Design review of an antibody Fv against HxlR

The starting design is an antibody Fv modelled on an arginine-rich face of HxlR, a helix-turn-helix transcriptional activator from Desulfovibrionaceae.

Target sequence: MKTAIAPCAVKELGDKRYRCFFELTLLVMGGKWKPIVIYHLGRAGVMRFSELRRSMAGVTERMLARQLRELEADGIVTRTVFREVPPRVEYALTDLGRGLVPILEELRDWGAAYEQAMDAEGRFRGPGYENPVPGLRSAV

Starting design: VH: EVQLVESGGGLVQPGGSLRLSCAASGFSISDYEMHWVRQAPGKGLEWVAVIDLLDDTIAYADSVKGRFTISADTSKNTAYLQMNSLRAEDTAVYYCARREESELFGFFYWGQGTLVTVSS VL: DIQMTQSPSSLSASVGDRVTITCRASQDVDDFFAWYQQKPGKAPKLLIYSATDLQSGVPSRFSGSGSGTDFTLTISSLQPEDFATYYCQQSDSFPYTFGQGTKVEIK

A model of the two together, with the target as the first chain:
Amino acid sequence: MKTAIAPCAVKELGDKRYRCFFELTLLVMGGKWKPIVIYHLGRAGVMRFSELRRSMAGVTERMLARQLRELEADGIVTRTVFREVPPRVEYALTDLGRGLVPILEELRDWGAAYEQAMDAEGRFRGPGYENPVPGLRSAV
Amino acid sequence: EVQLVESGGGLVQPGGSLRLSCAASGFSISDYEMHWVRQAPGKGLEWVAVIDLLDDTIAYADSVKGRFTISADTSKNTAYLQMNSLRAEDTAVYYCARREESELFGFFYWGQGTLVTVSS
Amino acid sequence: DIQMTQSPSSLSASVGDRVTITCRASQDVDDFFAWYQQKPGKAPKLLIYSATDLQSGVPSRFSGSGSGTDFTLTISSLQPEDFATYYCQQSDSFPYTFGQGTKVEIK
């Protein structure tokens, strides 16, 4: 089938290329790990790297480091290095990054509704099967 | 104060076994990558193995895969290196080392080392 | 495995000299990279972490530069206590690997 629809113009913001704002949002905060990082920082305010790792079971050190580096480069998190021995490093959301927290809360709420729908269809499994990796599961 | 103390080195015959210990104090090993690095007499540094309990990472250098096993006991705050089927080329000073957070790429703390000599 | 190649393997220098040691990674390791100093009979000592960041207690005459594949350790004015062997190391991927070492000797 030959389609006559002309492609939308590509926009550029730094190294990001996109056509619509939804694509830009996904480039900034999309993927498995970035939303989870932002969510935890939104709840805790300030976290050290090891605290993020502990809260995010299944993430490797290298993967988390790259996610945080990208979030910092995109203006979503701040990284603060305190000159002690050894240096203490803390992460927090910027004001721009904090604006994502309500959006992520809506995504979490949708996830809860989805789980409930899958339970009603008999596709949900109990704690032994669905036990998340420890760092993903809240202690509350 | 952070401290790492290796023990368990000694003289062993080829084909023998040793278990090295790295007793940690001043921090919990469950929060950090713990590494073994060795240095043969007159030679450079060679990374041997890592254990990280937070993300279940265990990895080995090719030269020791299948013969060495890294493990940890959080109740004793101690990492271990079980060395089996030892060869003469395993003769080295064995250091344990702690990585800091990943944004701090380097081994900030080292033990003083324990000598393993593999010879007839 | 990522190979780390140091140059030179040894050098002779006088107190006060500027010394430059290079390390090349066989693939991009970003800044997952460190420099160590080792004196005979001692454990290695971290000098530079994350390619460019000076470890606490290390004199400011030491500096690290580079990212990706090419890294440099510079000693701006060599002191008597700086005669040692220097190692580079990548921590981008397992197995972690060290350079072969650079021995800095008094001229």

Binder residues are labelled VH or VL and numbered sequentially along each chain. The third VH loop lies across target Phe49, Pro86, Pro87 and Val89. Acidic side chains form salt bridges with target Arg48, Arg53, Arg54, Arg66, Arg69 and Arg79, while VL aromatics gather around target Arg62. All structures and binding changes here are computational predictions, with no measurement to confirm them.

1. With VH aspartate 55 to asparagine and VH serine 102 to arginine, predicted binding is weaker than for the starting design, which remains the current lead. The aspartate pairs with target Arg53, and the serine rests against target Phe49 and Glu61. The variant cannot be placed reliably, so repulsion from this basic surface is only a plausible explanation.

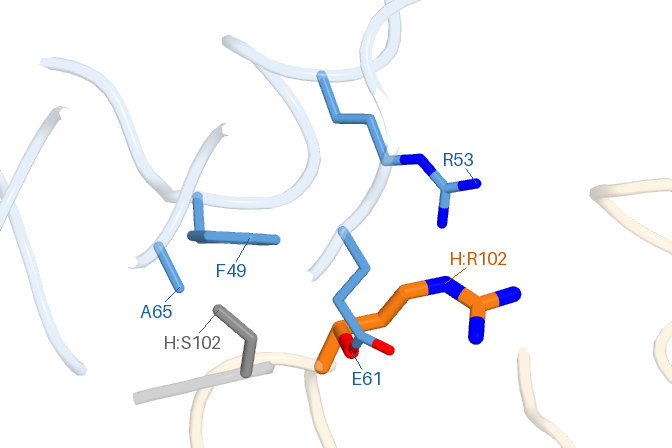
VH serine 102 to arginine, with the old side chain gray, the new one orange, and target Phe49, Arg53, Glu61 and Ala65 blue. Throughout, dashed lines are the polar contacts of just the one model drawn; the text counts only contacts that most of the models share.

2. VH aspartate 52 to tryptophan is predicted to impair binding. The aspartate bridges to target Arg53 and lies close to target Glu61. A large ring may fit poorly there, although the modelled complex is too uncertain to show it.

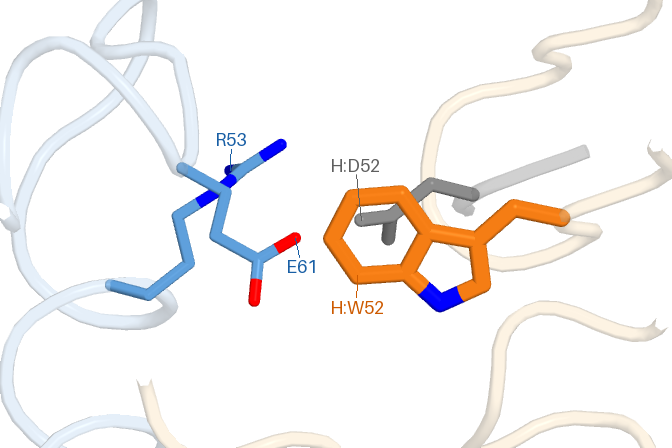
VH aspartate 52 to tryptophan, with target Arg53 and Glu61.

3. VH arginine 99 to glutamine leaves predicted affinity about the same and is not kept. The salt bridge to target Glu61 gives way to a marginal contact, while VH Phe105 settles against target Ala65. That bridge seems to bring little net benefit.

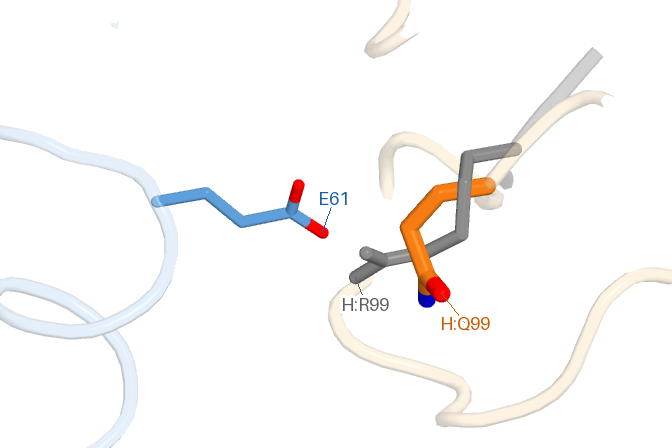
VH arginine 99 to glutamine, with target Glu61.

4. With VH aspartate 52 to asparagine and VH glutamate 103 to aspartate, predicted affinity rises, and this becomes the current lead. The shorter VH Asp103 keeps the bridge to target Arg79, adds one to Arg69, hydrogen-bonds to Tyr91 and fits against Phe49 and Ala65. VH Asn52 gives up the target Arg53 bridge but removes a negative charge beside Glu61. Either substitution could account for the gain.

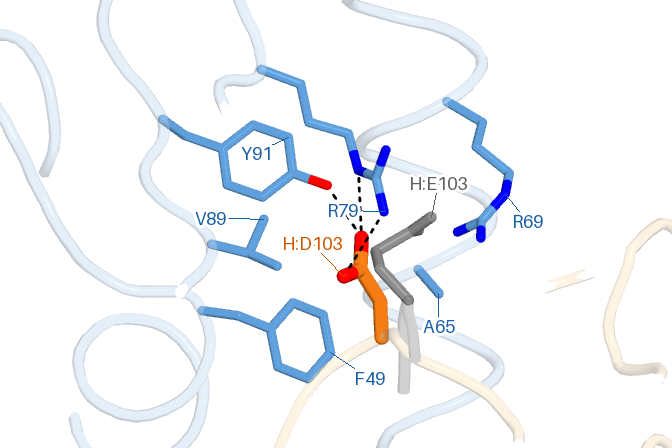
VH glutamate 103 to aspartate, with target Phe49, Arg69, Arg79 and Tyr91.

5. VL leucine 54 to tyrosine makes no clear difference to predicted binding, so leucine stays. A glancing contact with target Arg83 becomes a backbone hydrogen bond, an interaction that needs no aromatic ring.

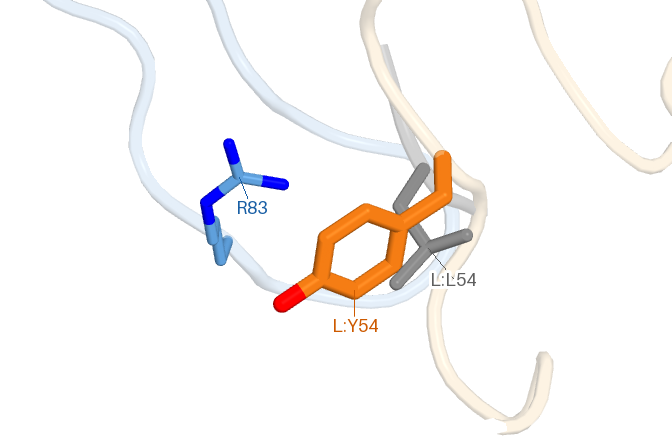
VL leucine 54 to tyrosine, with target Arg83.

6. VH arginine 99 to aspartate and VL tyrosine 96 to leucine are together predicted to improve binding, and both are kept. VH Asp99 pairs with target Arg62 instead of Glu61, whose negative charge remains nearby, while VL Leu96 gives up the tyrosine's hydrogen bond to that arginine. VH Asp55 also gains contacts with target Thr60 and the Glu61 backbone. A charged partner for target Arg62 may outweigh the repulsion, but neither substitution is tested alone.

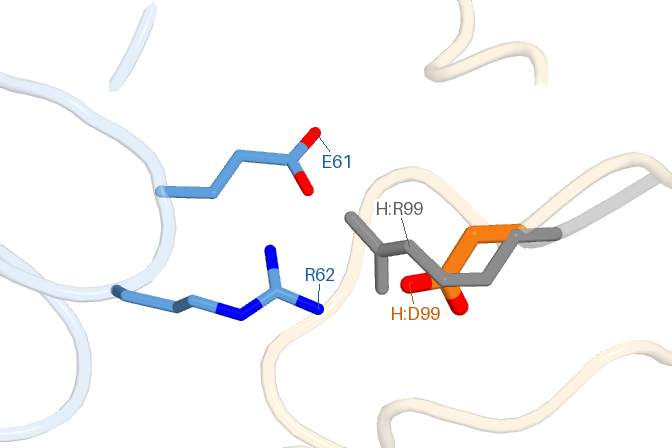
VH arginine 99 to aspartate, with target Glu61 and Arg62.

7. After VH aspartate 103 to tryptophan and VL aspartate 31 to glutamine, predicted affinity falls sharply. The tryptophan only grazes target Phe49 and loses the bonds to Arg69, Arg79 and Tyr91. The glutamine drops the VL bridge to target Arg69, and VH Leu104 leaves target Val81 and Pro87. Dismantling this charged network probably explains much of the loss.

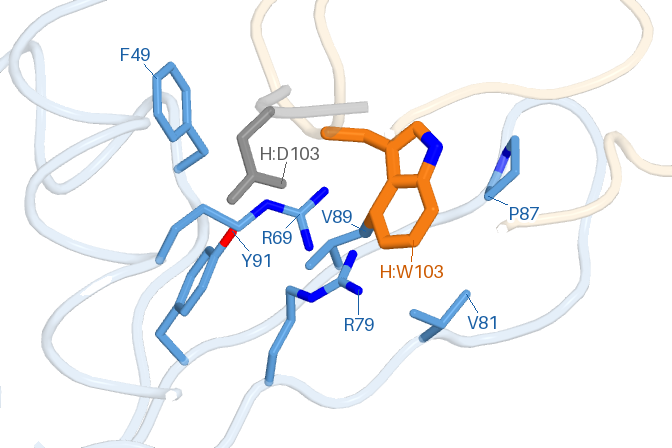
VH aspartate 103 to tryptophan, with target Phe49, Arg69, Arg79 and Tyr91.

8. VH aspartate 103 to glutamate with VL aspartate 30 to glycine leaves predicted binding essentially level, and the current lead stands. Glutamate preserves the bridges to target Arg69 and Arg79 and the bond to Tyr91, while glycine removes only a faint contact with target Arg69. Either acid appears to serve here, which cautions against crediting trial 4 to side-chain length.

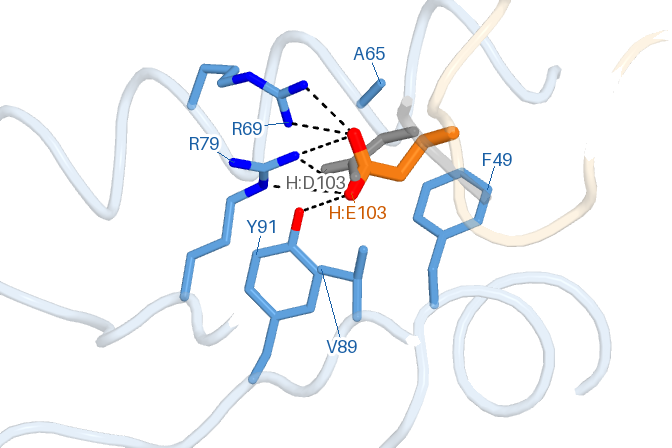
VH aspartate 103 to glutamate, with target Arg69, Arg79, Val89 and Tyr91.

9. VH aspartate 55 to serine and VL aspartate 53 to asparagine make predicted binding weaker. The serine loses the aspartate's hold on target Arg53, Thr60 and the Glu61 backbone. The asparagine still meets target Arg83, but a hydrogen bond replaces the salt bridge. Both substitutions remove a charge pair, and either could be costly.

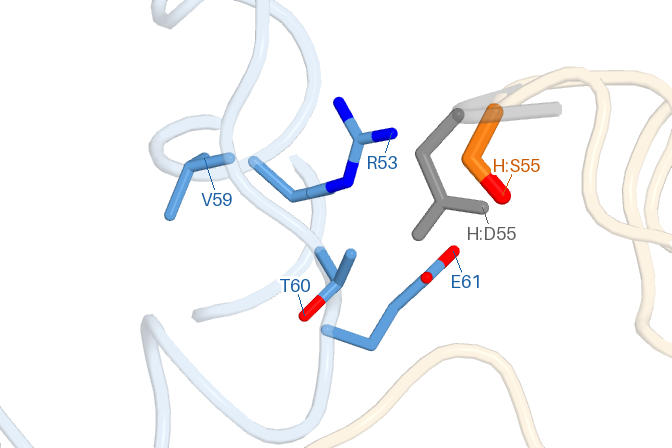
VH aspartate 55 to serine, with target Arg53, Thr60 and Glu61.

10. VL leucine 54 to tyrosine with VL phenylalanine 94 to lysine is predicted to impair binding severely. Their respective contacts with target Arg83 and Arg62 disappear, and VH Leu54 and VH Asp55 lose contacts too. Since the tyrosine is neutral on an earlier lead, suspicion falls on the lysine, which replaces a ring lying against arginine with a like charge.

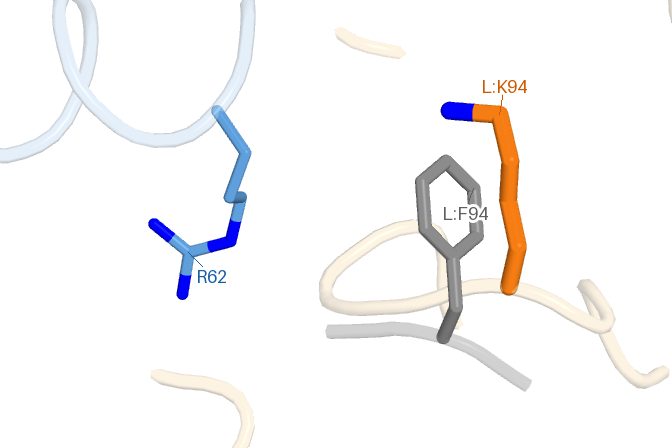
VL phenylalanine 94 to lysine, with target Arg62.

11. With VH serine 102 to glutamate, predicted binding is stronger, and the substitution joins the current lead. Where serine only brushes target Phe49 and Val89, glutamate bridges to Arg48, hydrogen-bonds to the backbones of Ser50 and Val89, and lies against Arg88 and Val89. VH Glu101 also gains a bridge to target Arg48. The added reach and charge apparently outweigh some lost packing by VH Leu104 and VH Phe105.

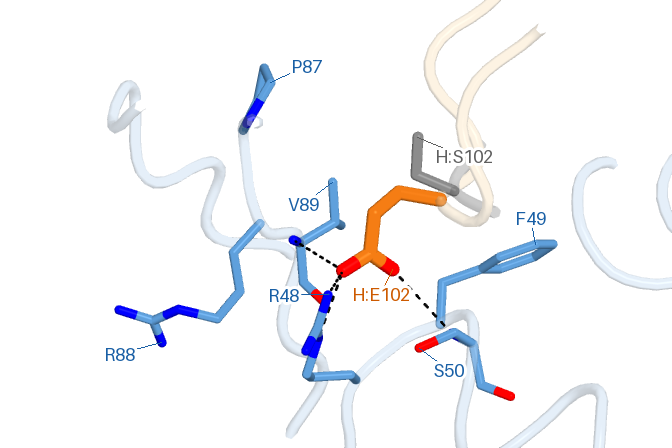
VH serine 102 to glutamate, with target Arg48, Ser50, Arg88 and Val89.

12. VL leucine 54 to alanine hardly moves predicted affinity and is not kept. Neither residue holds a persistent contact with the target in this setting, consistent with a peripheral position.

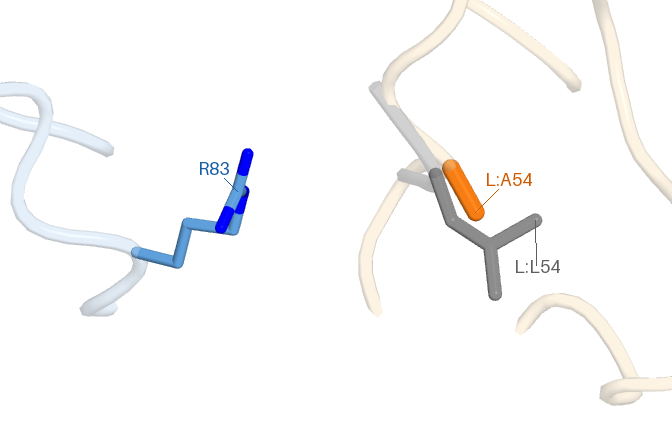
VL leucine 54 to alanine, with target Arg83.

13. With VH glutamate 102 to glutamine and VL aspartate 31 to phenylalanine, predicted binding is much weaker. Glutamine still touches target Val89 but loses the Arg48 bridge and the backbone bonds. Phenylalanine trades the target Arg69 bridge for packing against Ala65 and Arg69. Salt bridges gained elsewhere do not compensate, suggesting that charge matters at one or both positions.

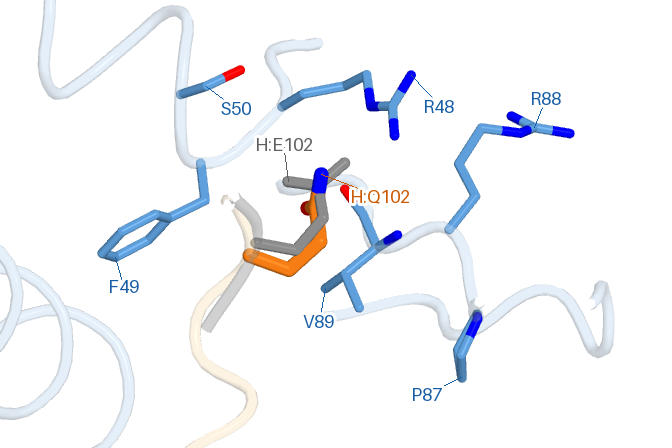
VH glutamate 102 to glutamine, with target Arg48, Ser50, Arg88 and Val89.

14. VL aspartate 30 to leucine leaves predicted binding about unchanged, so aspartate stays. Leucine rests against target Arg66 and Arg69, where aspartate has no lasting contact. VH Asp99 regains its bridge to target Arg62, but backbone bonds from VH Glu101 and VL Asp92 are lost, so the effects may cancel.

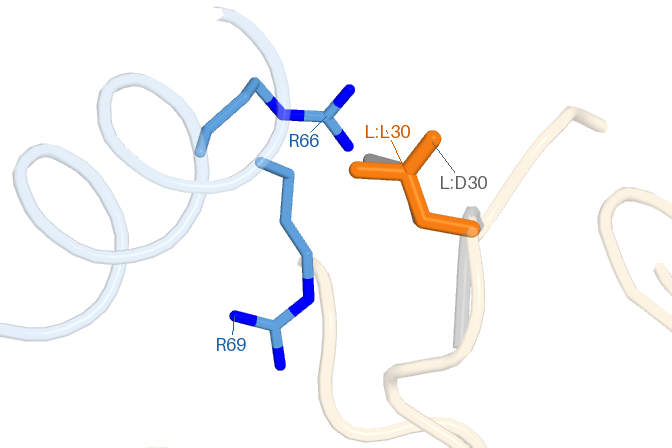
VL aspartate 30 to leucine, with target Arg66 and Arg69.

15. With VH glutamate 101 to tryptophan and VL phenylalanine 94 to leucine, predicted affinity falls steeply. Tryptophan lies against target Ser50 and Arg54 but forfeits the bridges to Arg48 and Arg54, and neighbouring VH Glu102 loses part of its grip. Leucine scarcely reaches target Arg62. The missing charge, the missing ring or both may be responsible.

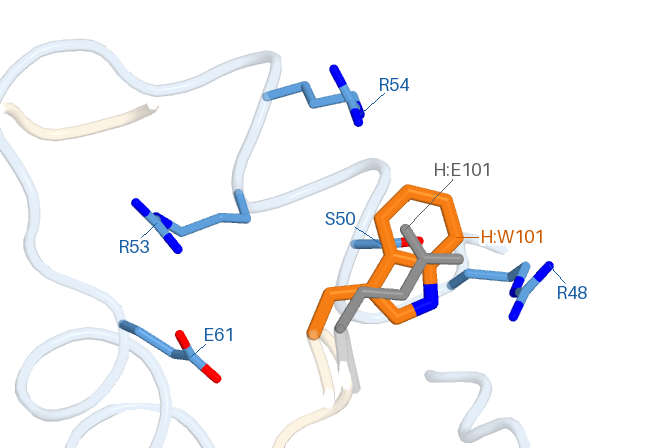
VH glutamate 101 to tryptophan, with target Arg48, Ser50, Arg53 and Arg54.

16. VH leucine 54 to asparagine and VH aspartate 99 to leucine are predicted to impair binding. Asparagine stays against target Arg53 and adds a hydrogen bond, while VH Leu99 removes the like charge near target Glu61 but hardly meets Arg62. The cost may be indirect, since VH Asp31 loses its bridge to target Arg54 and VH Glu101 exchanges its bridge to target Arg48 for one to Arg53.

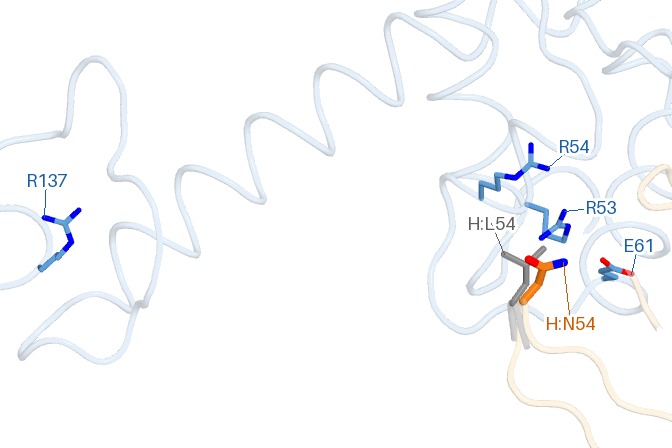
VH leucine 54 to asparagine, with target Arg53, Arg54 and Glu61.

The best design is the lead from trial 11, with a confidently modelled interface and far stronger predicted binding than the start. It carries VH Asn52, VH Asp99, VH Glu102, VH Asp103 and VL Leu96.

Final design: VH: EVQLVESGGGLVQPGGSLRLSCAASGFSISDYEMHWVRQAPGKGLEWVAVINLLDDTIAYADSVKGRFTISADTSKNTAYLQMNSLRAEDTAVYYCARDEEEDLFGFFYWGQGTLVTVSS VL: DIQMTQSPSSLSASVGDRVTITCRASQDVDDFFAWYQQKPGKAPKLLIYSATDLQSGVPSRFSGSGSGTDFTLTISSLQPEDFATYYCQQSDSFPLTFGQGTKVEIK

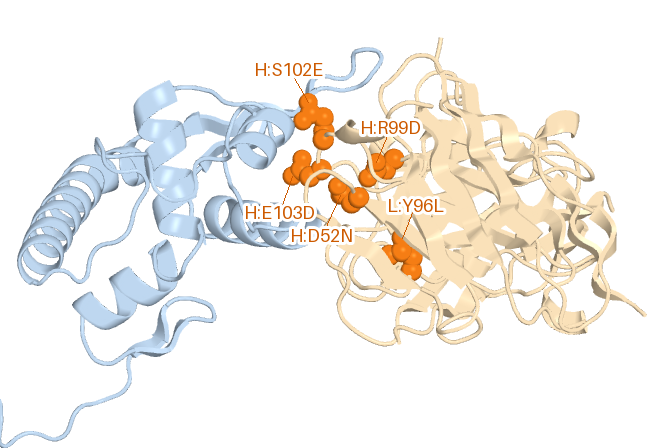
The final complex, with the target pale blue, the binder pale orange and side chains that differ from the start as orange spheres.

Against this face of HxlR, the predictions favor an acidic third VH loop. VH Glu101 pairs with target Arg48 and Arg54, VH Glu102 reaches target Arg48 and nearby backbone, and either acid at VH 103 engages target Arg69, Arg79 and Tyr91. Only the gain from VH Glu102 is isolated by a single substitution. Paired trials also favor acids at VH 55, VH 99, VL 31 and VL 53, a small polar residue at VH 52, and VL Phe94 against target Arg62. VH Leu104 and VL Phe32 supply further packing but are untested, while VL 30 and VL 54 appear tolerant and offer little gain. The predictions argue against adding positive charge near the target's arginines, removing the ring at VL 94, or trading well-paired acids for bulky aromatics.